Substitutions in a minibinder against RPABC3

The target was RPABC3, a subunit shared by DNA-directed RNA polymerases I, II and III. Its site consisted mostly of β-strands and adjoining loops, with aromatic and aliphatic side chains among charged ones.

Target sequence: MSRSTATSSAGPTGDAILLSENFSINSIDSQKYDRVSRITGSNPDVKFHLDIAHDLYPMQPGETIELVLASTLKLDGSSDIGEAKQGWRDIDEMPTLADAYEYVCYGKIYRFEEAGVDSIKAYISFGGLLLYLEGSAKKLTTLKHEYVYLLVKKV

Starting design, an 86-residue minibinder: GKYIMYAITVEVEDIDIARELVEILKEMGFDANNIPESGVVNILAPKTPEEAKKLFEKILKLGEKLMEEGKVKSVSLEETVIEVKR

The predicted pose of the binder on its target:
């Protein structure tokens, strides 16, 4: 039962996607870091705090983003852990999930906790840029995982 | 384009230790912060790898005693590649 999502031949791109949600941006706090802003956003089921390199990828309250957490960038869903540690940017020769997104980085889920009935808190670090998610366990239970790509685009 | 960011990440055993450490680092002039209720303290590093490495060595030295006591689990120099399109 530990492998409940057996890869039964059907190009399992869905297994690679751990979370895919649209969020409204609620606020931005630029006072904590020189070139990094902490943004907050939400939808009906999930809220988040994200440290972002604001100079590189500006966000404003009122915008809507698509935020994806994926275990691999490979479109066939196969693992890329070894390649990711060496430099995930080196797989440019083939189409990847990143091709559809505007802001991509790689990180580690360092804390995952159940909070109350049917609620989860997840804490991710992308080389020191922090992402916090809290919300519906139905949507966040897949984040019981070690490594993840963050993919963001404006919608 | 591809961009690199550097940070020093300090993992601790106890949320209260993380809170105290953030305040101490800020008082010492470091650009430190955390997510409340987490065991991770993050220190934004300079843009160059040489300066980031110097900061890392300084933070590691400052944290040696806490690591020996088991209060700090790790001190890492982190980098991330951020790919931005548009």
């Amino acid at each position: 039962m530990s492998r409940s999502t057996a890869t039964s031949s059907a190009g399992p791109t869905g297994d690679a996607i751990l979370l895919s949600e649209n969020f409204s941006i609620n606020s931005i706090d630029s006072q904590k870091y020189d070139r990094v802003s902490r943004i907050t956003g939400s939808n009906p089921d999930v809220k988040f705090h994200l440290d972002i390199a604001h100079d590189l990828y500006p966000m404003q309250p009122g915008e809507t983003i698509e935020l994806v957490l994926a275990s691999t960038l490979k479109l066939d869903g196969s693992s890329d852990i070894g390649e990711a540690k060496q430099g995930w940017r080196d797989i440019d020769e083939m189409p990847t999930l990143a091709d559809a997104y505007e802001y991509v980085c790689y990180g580690k889920i360092y804390r995952f906790e159940e909070a109350g009935v049917d609620s989860i808190k997840a804490y991710i670090s992308f080389g020191g840029l922090l992402l916090y998610l809290e919300g519906s366990a139905k949507k966040l239970t897949t984040l019981k995982h070690e490594y993840v790509y963050l993919l963001v685009k404006k919608v | 384009g591809k961009y690199i960011m550097y940070a020093i990440t300090v993992e601790v055993e106890d949320i209260d230790i993380a809170r105290e450490l953030v305040e101490i680092l800020k008082e010492m002039g470091f650009d430190a912060n955390n997510i409340p209720e987490s065991g991770v303290v993050n220190i934004l590093a300079p843009k160059t790898p040489e300066e980031a490495k110097k900061l890392f060595e300084k933070i590691l030295k400052l944290g040696e005693k806490l690591m020996e006591e088991g209060k700090v689990k790790s001190v890492s120099l982190e980098e991330t590649v951020i790919e931005v399109k548009r």

All structures and outcomes here came from computational prediction, and none was measured.

In the starting model, the binder's fourth strand paired through its backbone with target Glu102 and Val104. Its second and third strands lay against target Tyr33, Tyr110, Tyr123 and Gly128, and its first strand reached target Leu56 and Leu129. Each variant was made from the best design so far and compared with it.

With Asn42His, predicted binding went up. On the binder's third strand, asparagine had rested on target Gly128 and hydrogen-bonded to its backbone. Histidine still touched Gly128 but also packed against target Ser125 and hydrogen-bonded there instead, while binder Asn33 took over the bond to Gly128. The larger polar ring probably spanned this patch better, although nearby contacts also shifted. His42 was carried forward.

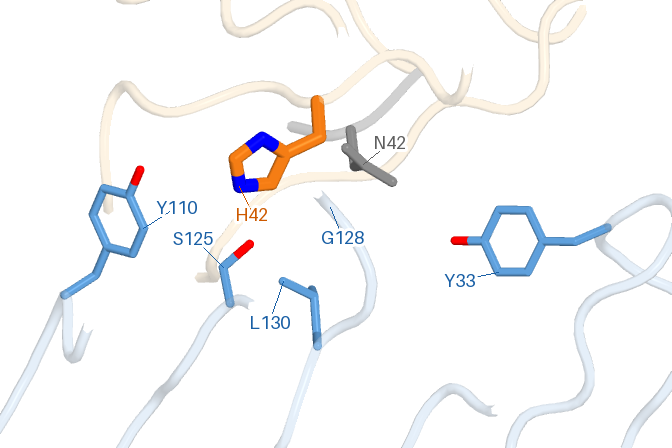
Asn42His, with the old side chain in gray, the new one in orange, and target residues including Ser125 and Gly128 in blue. The close-ups each come from a single predicted structure, whose polar contacts are dashed; only those that persist from model to model count as bonds in the text.

After Ser38Ala+Lys47Arg, the computed affinity was higher. Binder loop position 38 had no stable target contact immediately before or after the change. In another binder loop, Lys47 had lain against the similarly charged target Arg35. Arginine stayed there, but added a hydrogen bond to that residue's backbone and a salt bridge to target Asp55. Its branched guanidinium group offered a plausible explanation, though the substitutions were not tested separately. Both were kept.

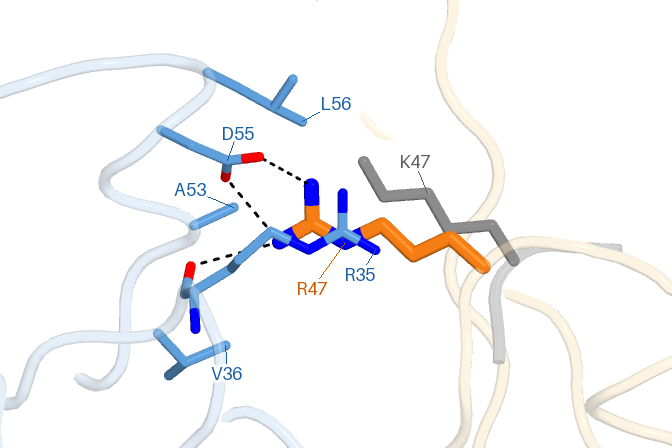
Lys47Arg beside target Arg35 and Asp55.

With His42Thr present, the binder's hold was predicted to loosen. Threonine retained the contact with target Gly128 but lost both the packing and the hydrogen bond at target Ser125. Like the original asparagine, it seemed to lack the reach, so His42 stayed.

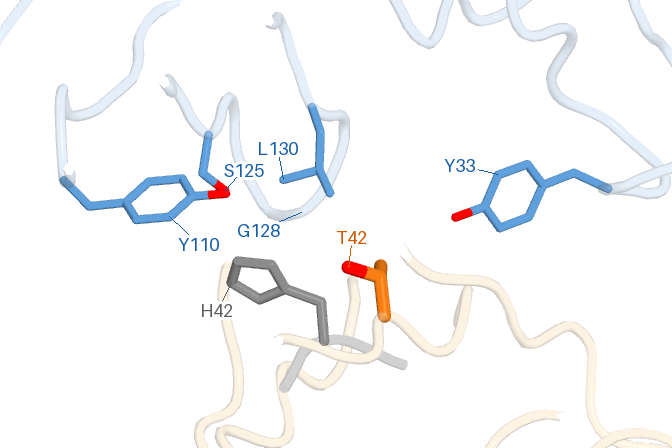
His42Thr near target Ser125 and Gly128.

Against the best design so far, Asn33Asp+Val84Ser lost heavily on predicted affinity. On the binder's second strand, Asp33 traded contacts with target Gly128 and Leu130 for salt bridges to target Lys32 and Arg38. On its fourth, Ser84 still touched target Leu56 and bonded to the backbones of target Leu56 and Glu102, but left target Tyr103. The new polar contacts apparently did not repay the lost packing, though the cost could not be assigned to either substitution. Neither was kept.

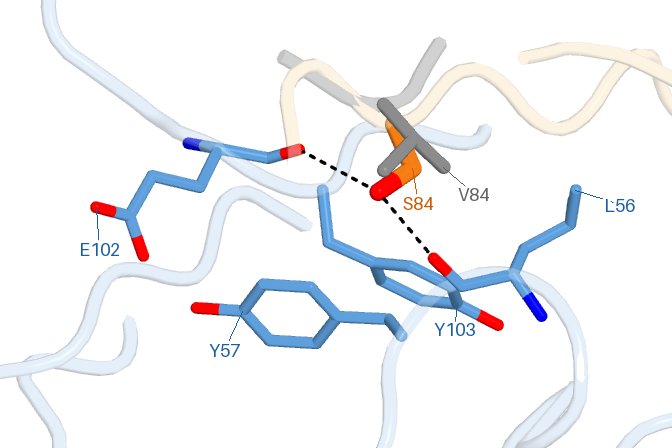
Val84Ser among target Leu56, Glu102 and Tyr103.

The Leu44Ala variant was expected to bind far more weakly. From the binder's third strand, leucine had touched target Tyr33, Val36, Gly128 and Leu129, whereas alanine made no lasting contact. A methyl group probably left this largely hydrophobic patch unfilled, and Leu44 was retained.

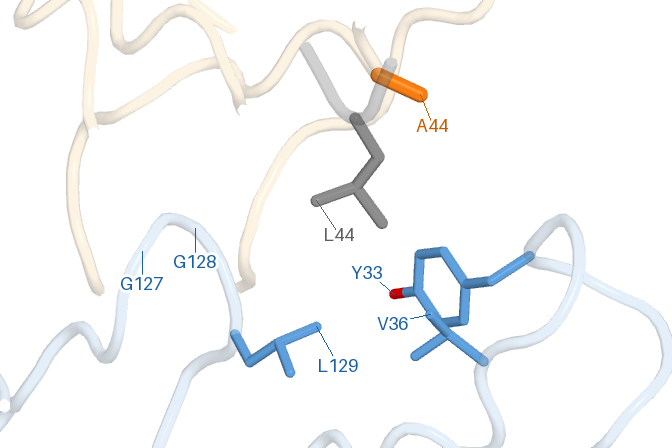
Leu44Ala facing target Tyr33, Val36 and Leu129.

The Ala7Leu variant's modelled affinity decreased sharply. Alanine, on the binder's first strand, had only grazed target Gly127 and Gly128. Leucine pressed against Gly128, while binder Asn33 and Ile35 lost contact with target Leu130 and Tyr123, respectively. Extra bulk against this glycine loop may have displaced the neighbouring interface. Ala7 stayed.

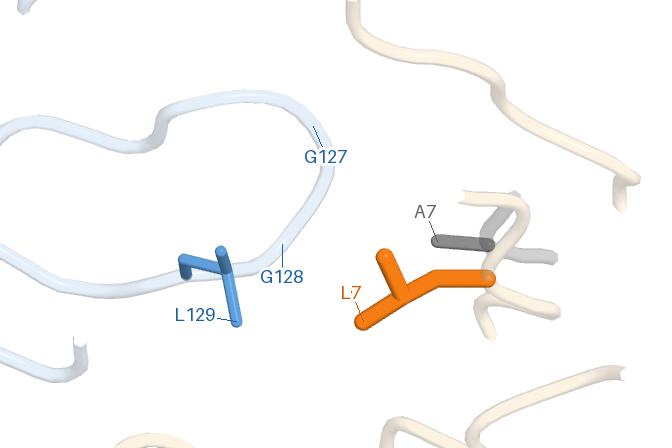
Ala7Leu opposite target Gly127, Gly128 and Leu129.

With Arg47His, predicted binding went down. Histidine still lay against target Arg35 and hydrogen-bonded to it, but the bond to its backbone and the salt bridge to target Asp55 disappeared. A shorter, mostly neutral side chain would ease repulsion from Arg35, yet that seemed worth less than the lost interactions. Arg47 was retained.

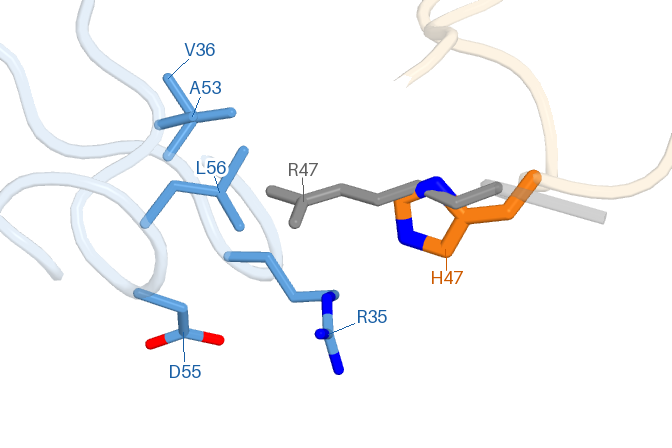
Arg47His near target Arg35 and Asp55.

After Ile82Val, the computed affinity was about the same. Both side chains rested on target Tyr103 from the binder's fourth strand, suggesting that isoleucine's extra carbon added little. The best design so far kept Ile82.

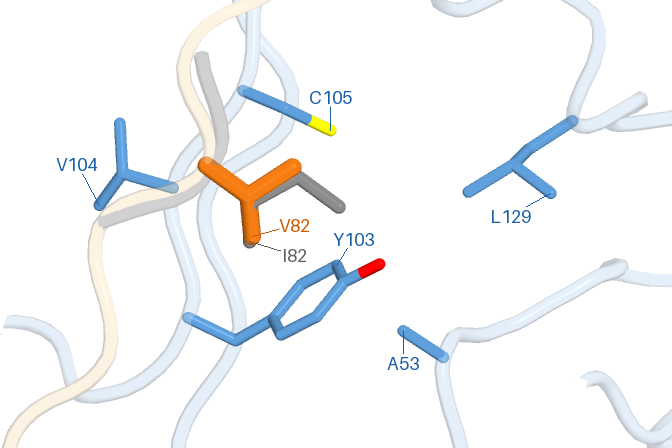
Ile82Val beside target Tyr103 and Val104.

With Met5Leu+Ala7Glu in place, the binder's hold was predicted to loosen greatly. Both positions lay on its first strand. Leu5 touched target Leu129 as methionine had, and Glu7 packed against target Gly127 and Gly128, bonding to the latter's backbone. Meanwhile, binder Asp31 and Arg47 lost their bonds to the target backbone. Crowding at position 7 would fit the earlier leucine result, and burying a charge could add a cost, but a contribution from Met5Leu could not be excluded. Both were dropped.

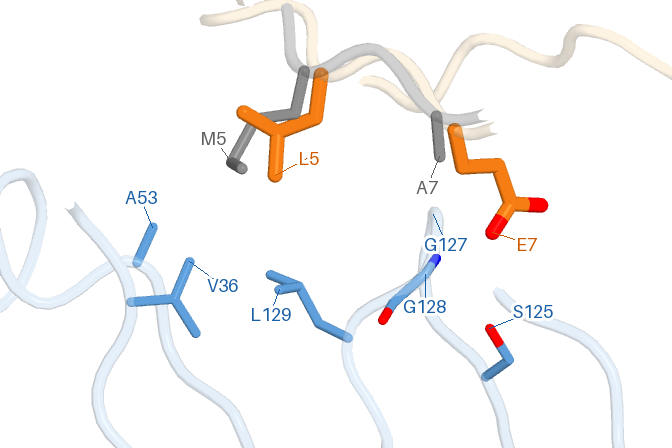
Met5Leu+Ala7Glu near target Gly127, Gly128 and Leu129.

Against the best design so far, Val40Glu lost by a wide margin on modelled affinity. Valine on the binder's third strand had leaned on target Tyr110, while glutamate found no steady partner. A carboxylate was presumably a poor replacement for a nonpolar surface beside the aromatic ring. Val40 stayed.

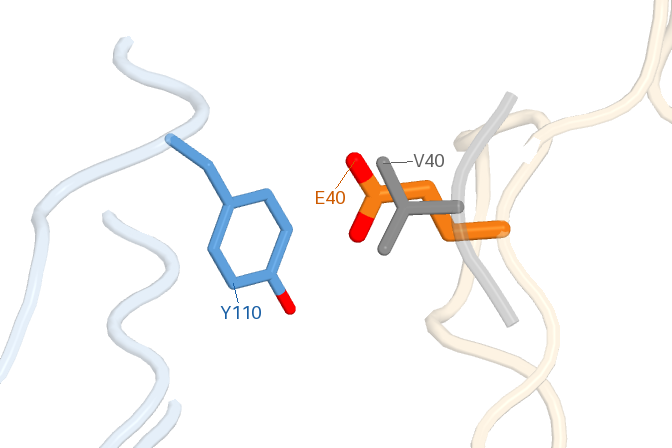
Val40Glu with target Tyr110.

The Arg47Leu+Lys85Arg variant was expected to bind more weakly. Binder Leu47 merely brushed target Arg35, with neither the backbone hydrogen bond nor the salt bridge to target Asp55. On the binder's fourth strand, Arg85 preserved lysine's salt bridge to target Asp99 and its backbone pairing with target Glu102. The contacts pointed to position 47 as the likelier cause, without isolating it. Neither substitution was carried forward.

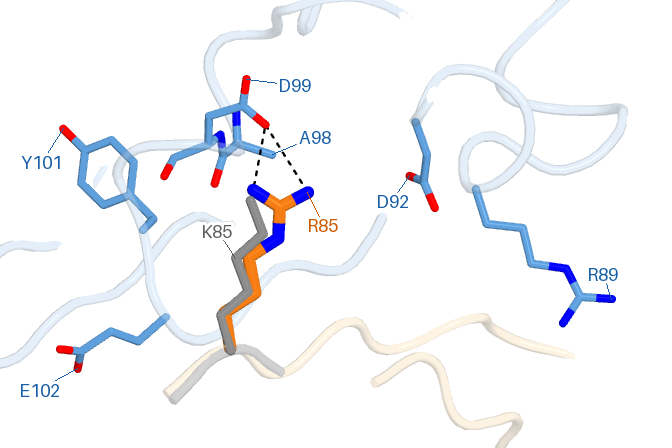
Lys85Arg beside target Asp99 and Glu102.

The Val84Phe variant's predicted affinity decreased. Valine had touched both target Leu56 and Tyr103, but phenylalanine, like serine before it, kept only Leu56 of that pair. The position seemed to need a compact shape as well as hydrophobic character, and Val84 was retained.

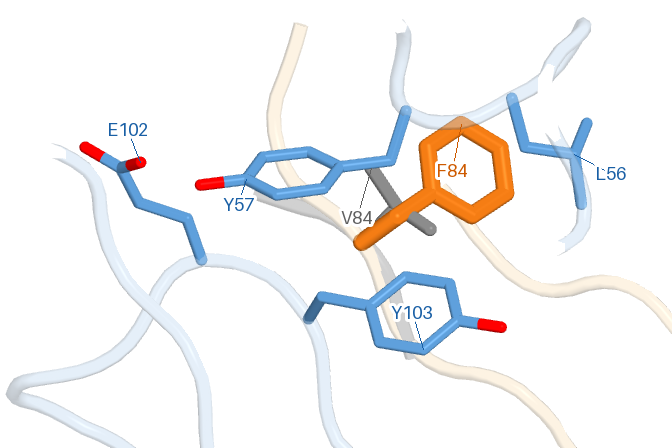
Val84Phe near target Leu56 and Tyr103.

With Arg47Val, computed binding went down steeply. The short nonpolar side chain lost all of arginine's interactions with target Arg35 and Asp55 and formed no stable replacements. This supported the inference that length and positive charge both helped here. Arg47 stayed.

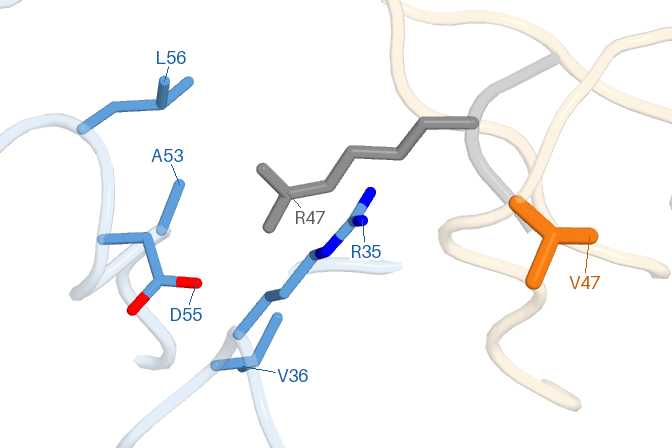
Arg47Val with target Arg35 and Asp55.

After Tyr3Leu, the modelled affinity was much lower. Either residue on the binder's first strand touched target Leu56, so the local contacts did not explain the size of the drop. Elsewhere, binder Asn33 and Arg47 lost packing against target Leu130 and Arg35, respectively, perhaps reflecting a shift in the binder's seating. Tyr3 was kept.

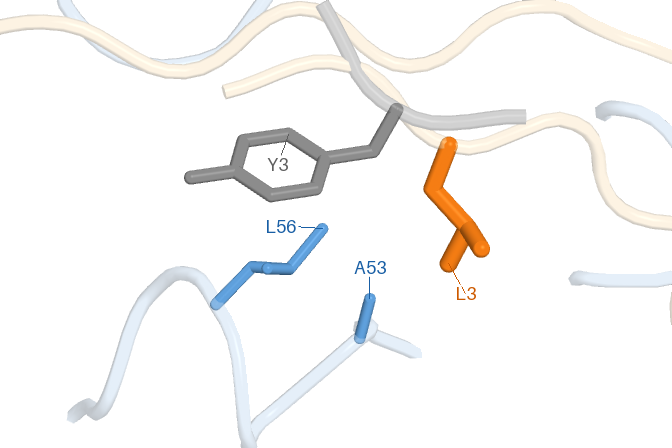
Tyr3Leu beside target Ala53 and Leu56.

With Ile35Pro present, the binder's hold was predicted to loosen markedly. From the second strand, isoleucine had reached target Tyr110, Arg111, Tyr123 and Leu130, of which proline kept only Tyr110 and Leu130. Binder Val40 also left target Tyr110, and binder His42 lost its bond to target Ser125. Proline restricts the backbone and lacks an amide hydrogen, so it may have distorted the strand besides covering less surface. Ile35 stayed.

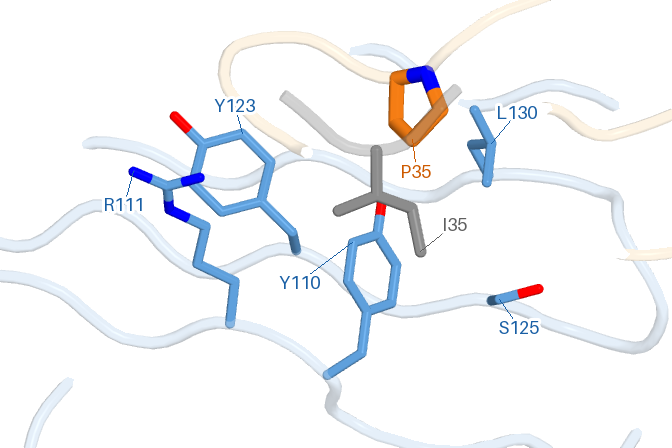
Ile35Pro among target Tyr110, Arg111, Tyr123 and Leu130.

Against the best design so far, Asn34Ala won on predicted affinity. Both residues, on the binder's second strand, only skimmed target Leu130. Binder Ala38 gained contact with target Tyr110, while binder Pro36 lost its contacts with target Arg111 and Tyr123. These changes did not clearly explain the gain, which may have come from the adjoining loop settling differently. Ala34 was kept.

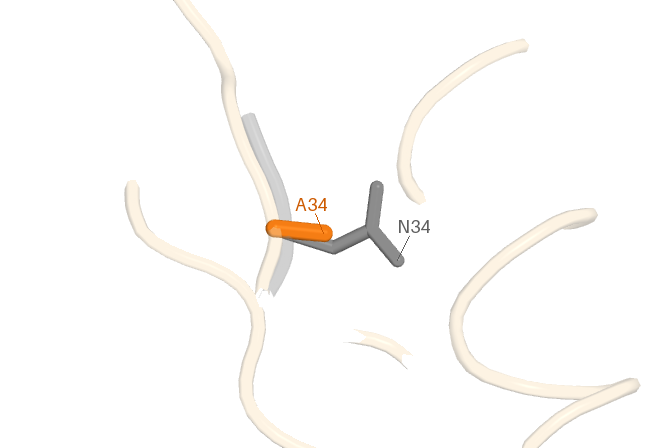
Asn34Ala, with no target residue close enough to be drawn.

The best design overall was Asn34Ala+Ser38Ala+Asn42His+Lys47Arg. It was predicted to bind far better than the starting design, and its interface was modelled with confidence.

Final sequence: GKYIMYAITVEVEDIDIARELVEILKEMGFDANAIPEAGVVHILAPRTPEEAKKLFEKILKLGEKLMEEGKVKSVSLEETVIEVKR

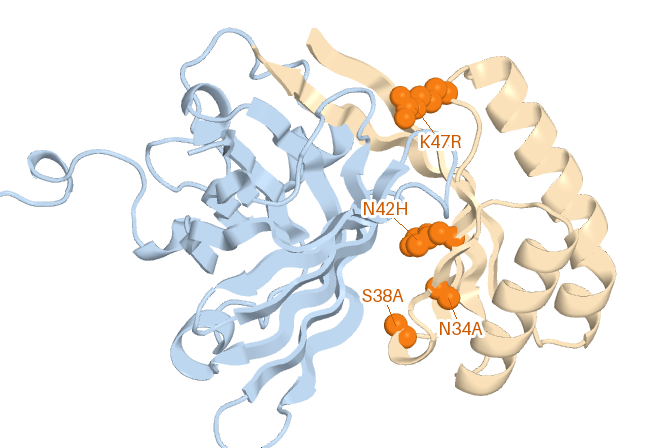
The final complex, with the target in pale blue, the binder in pale orange, and side chains that differ from the start as orange spheres.

For this target, the predictions favored a binder that paired its fourth strand with target Glu102 and Val104 and covered the nearby hydrophobic surfaces with closely fitting side chains. Binder Ile35 lay on target Tyr110, Tyr123 and Leu130, binder Val40 on target Tyr110, and binder Leu44 on target Tyr33 and Leu129. Target Leu56 was best served by tyrosine at binder position 3 and a compact valine at 84. The favored polar residues had reach: histidine at binder position 42 for target Ser125, and arginine at 47 for target Asp55 and the Arg35 backbone.

Elsewhere on the binder, the predictions favored alanine at 7 and 34, accommodated it at 38, and accepted isoleucine or valine at 82. They disfavored bulk at 7, leucine at 3, proline at 35, glutamate at 40, shorter side chains at 42, 44 or 47, and a large ring at 84. Added hydrogen bonds or salt bridges did not reliably improve predicted binding when existing contacts were lost along the way.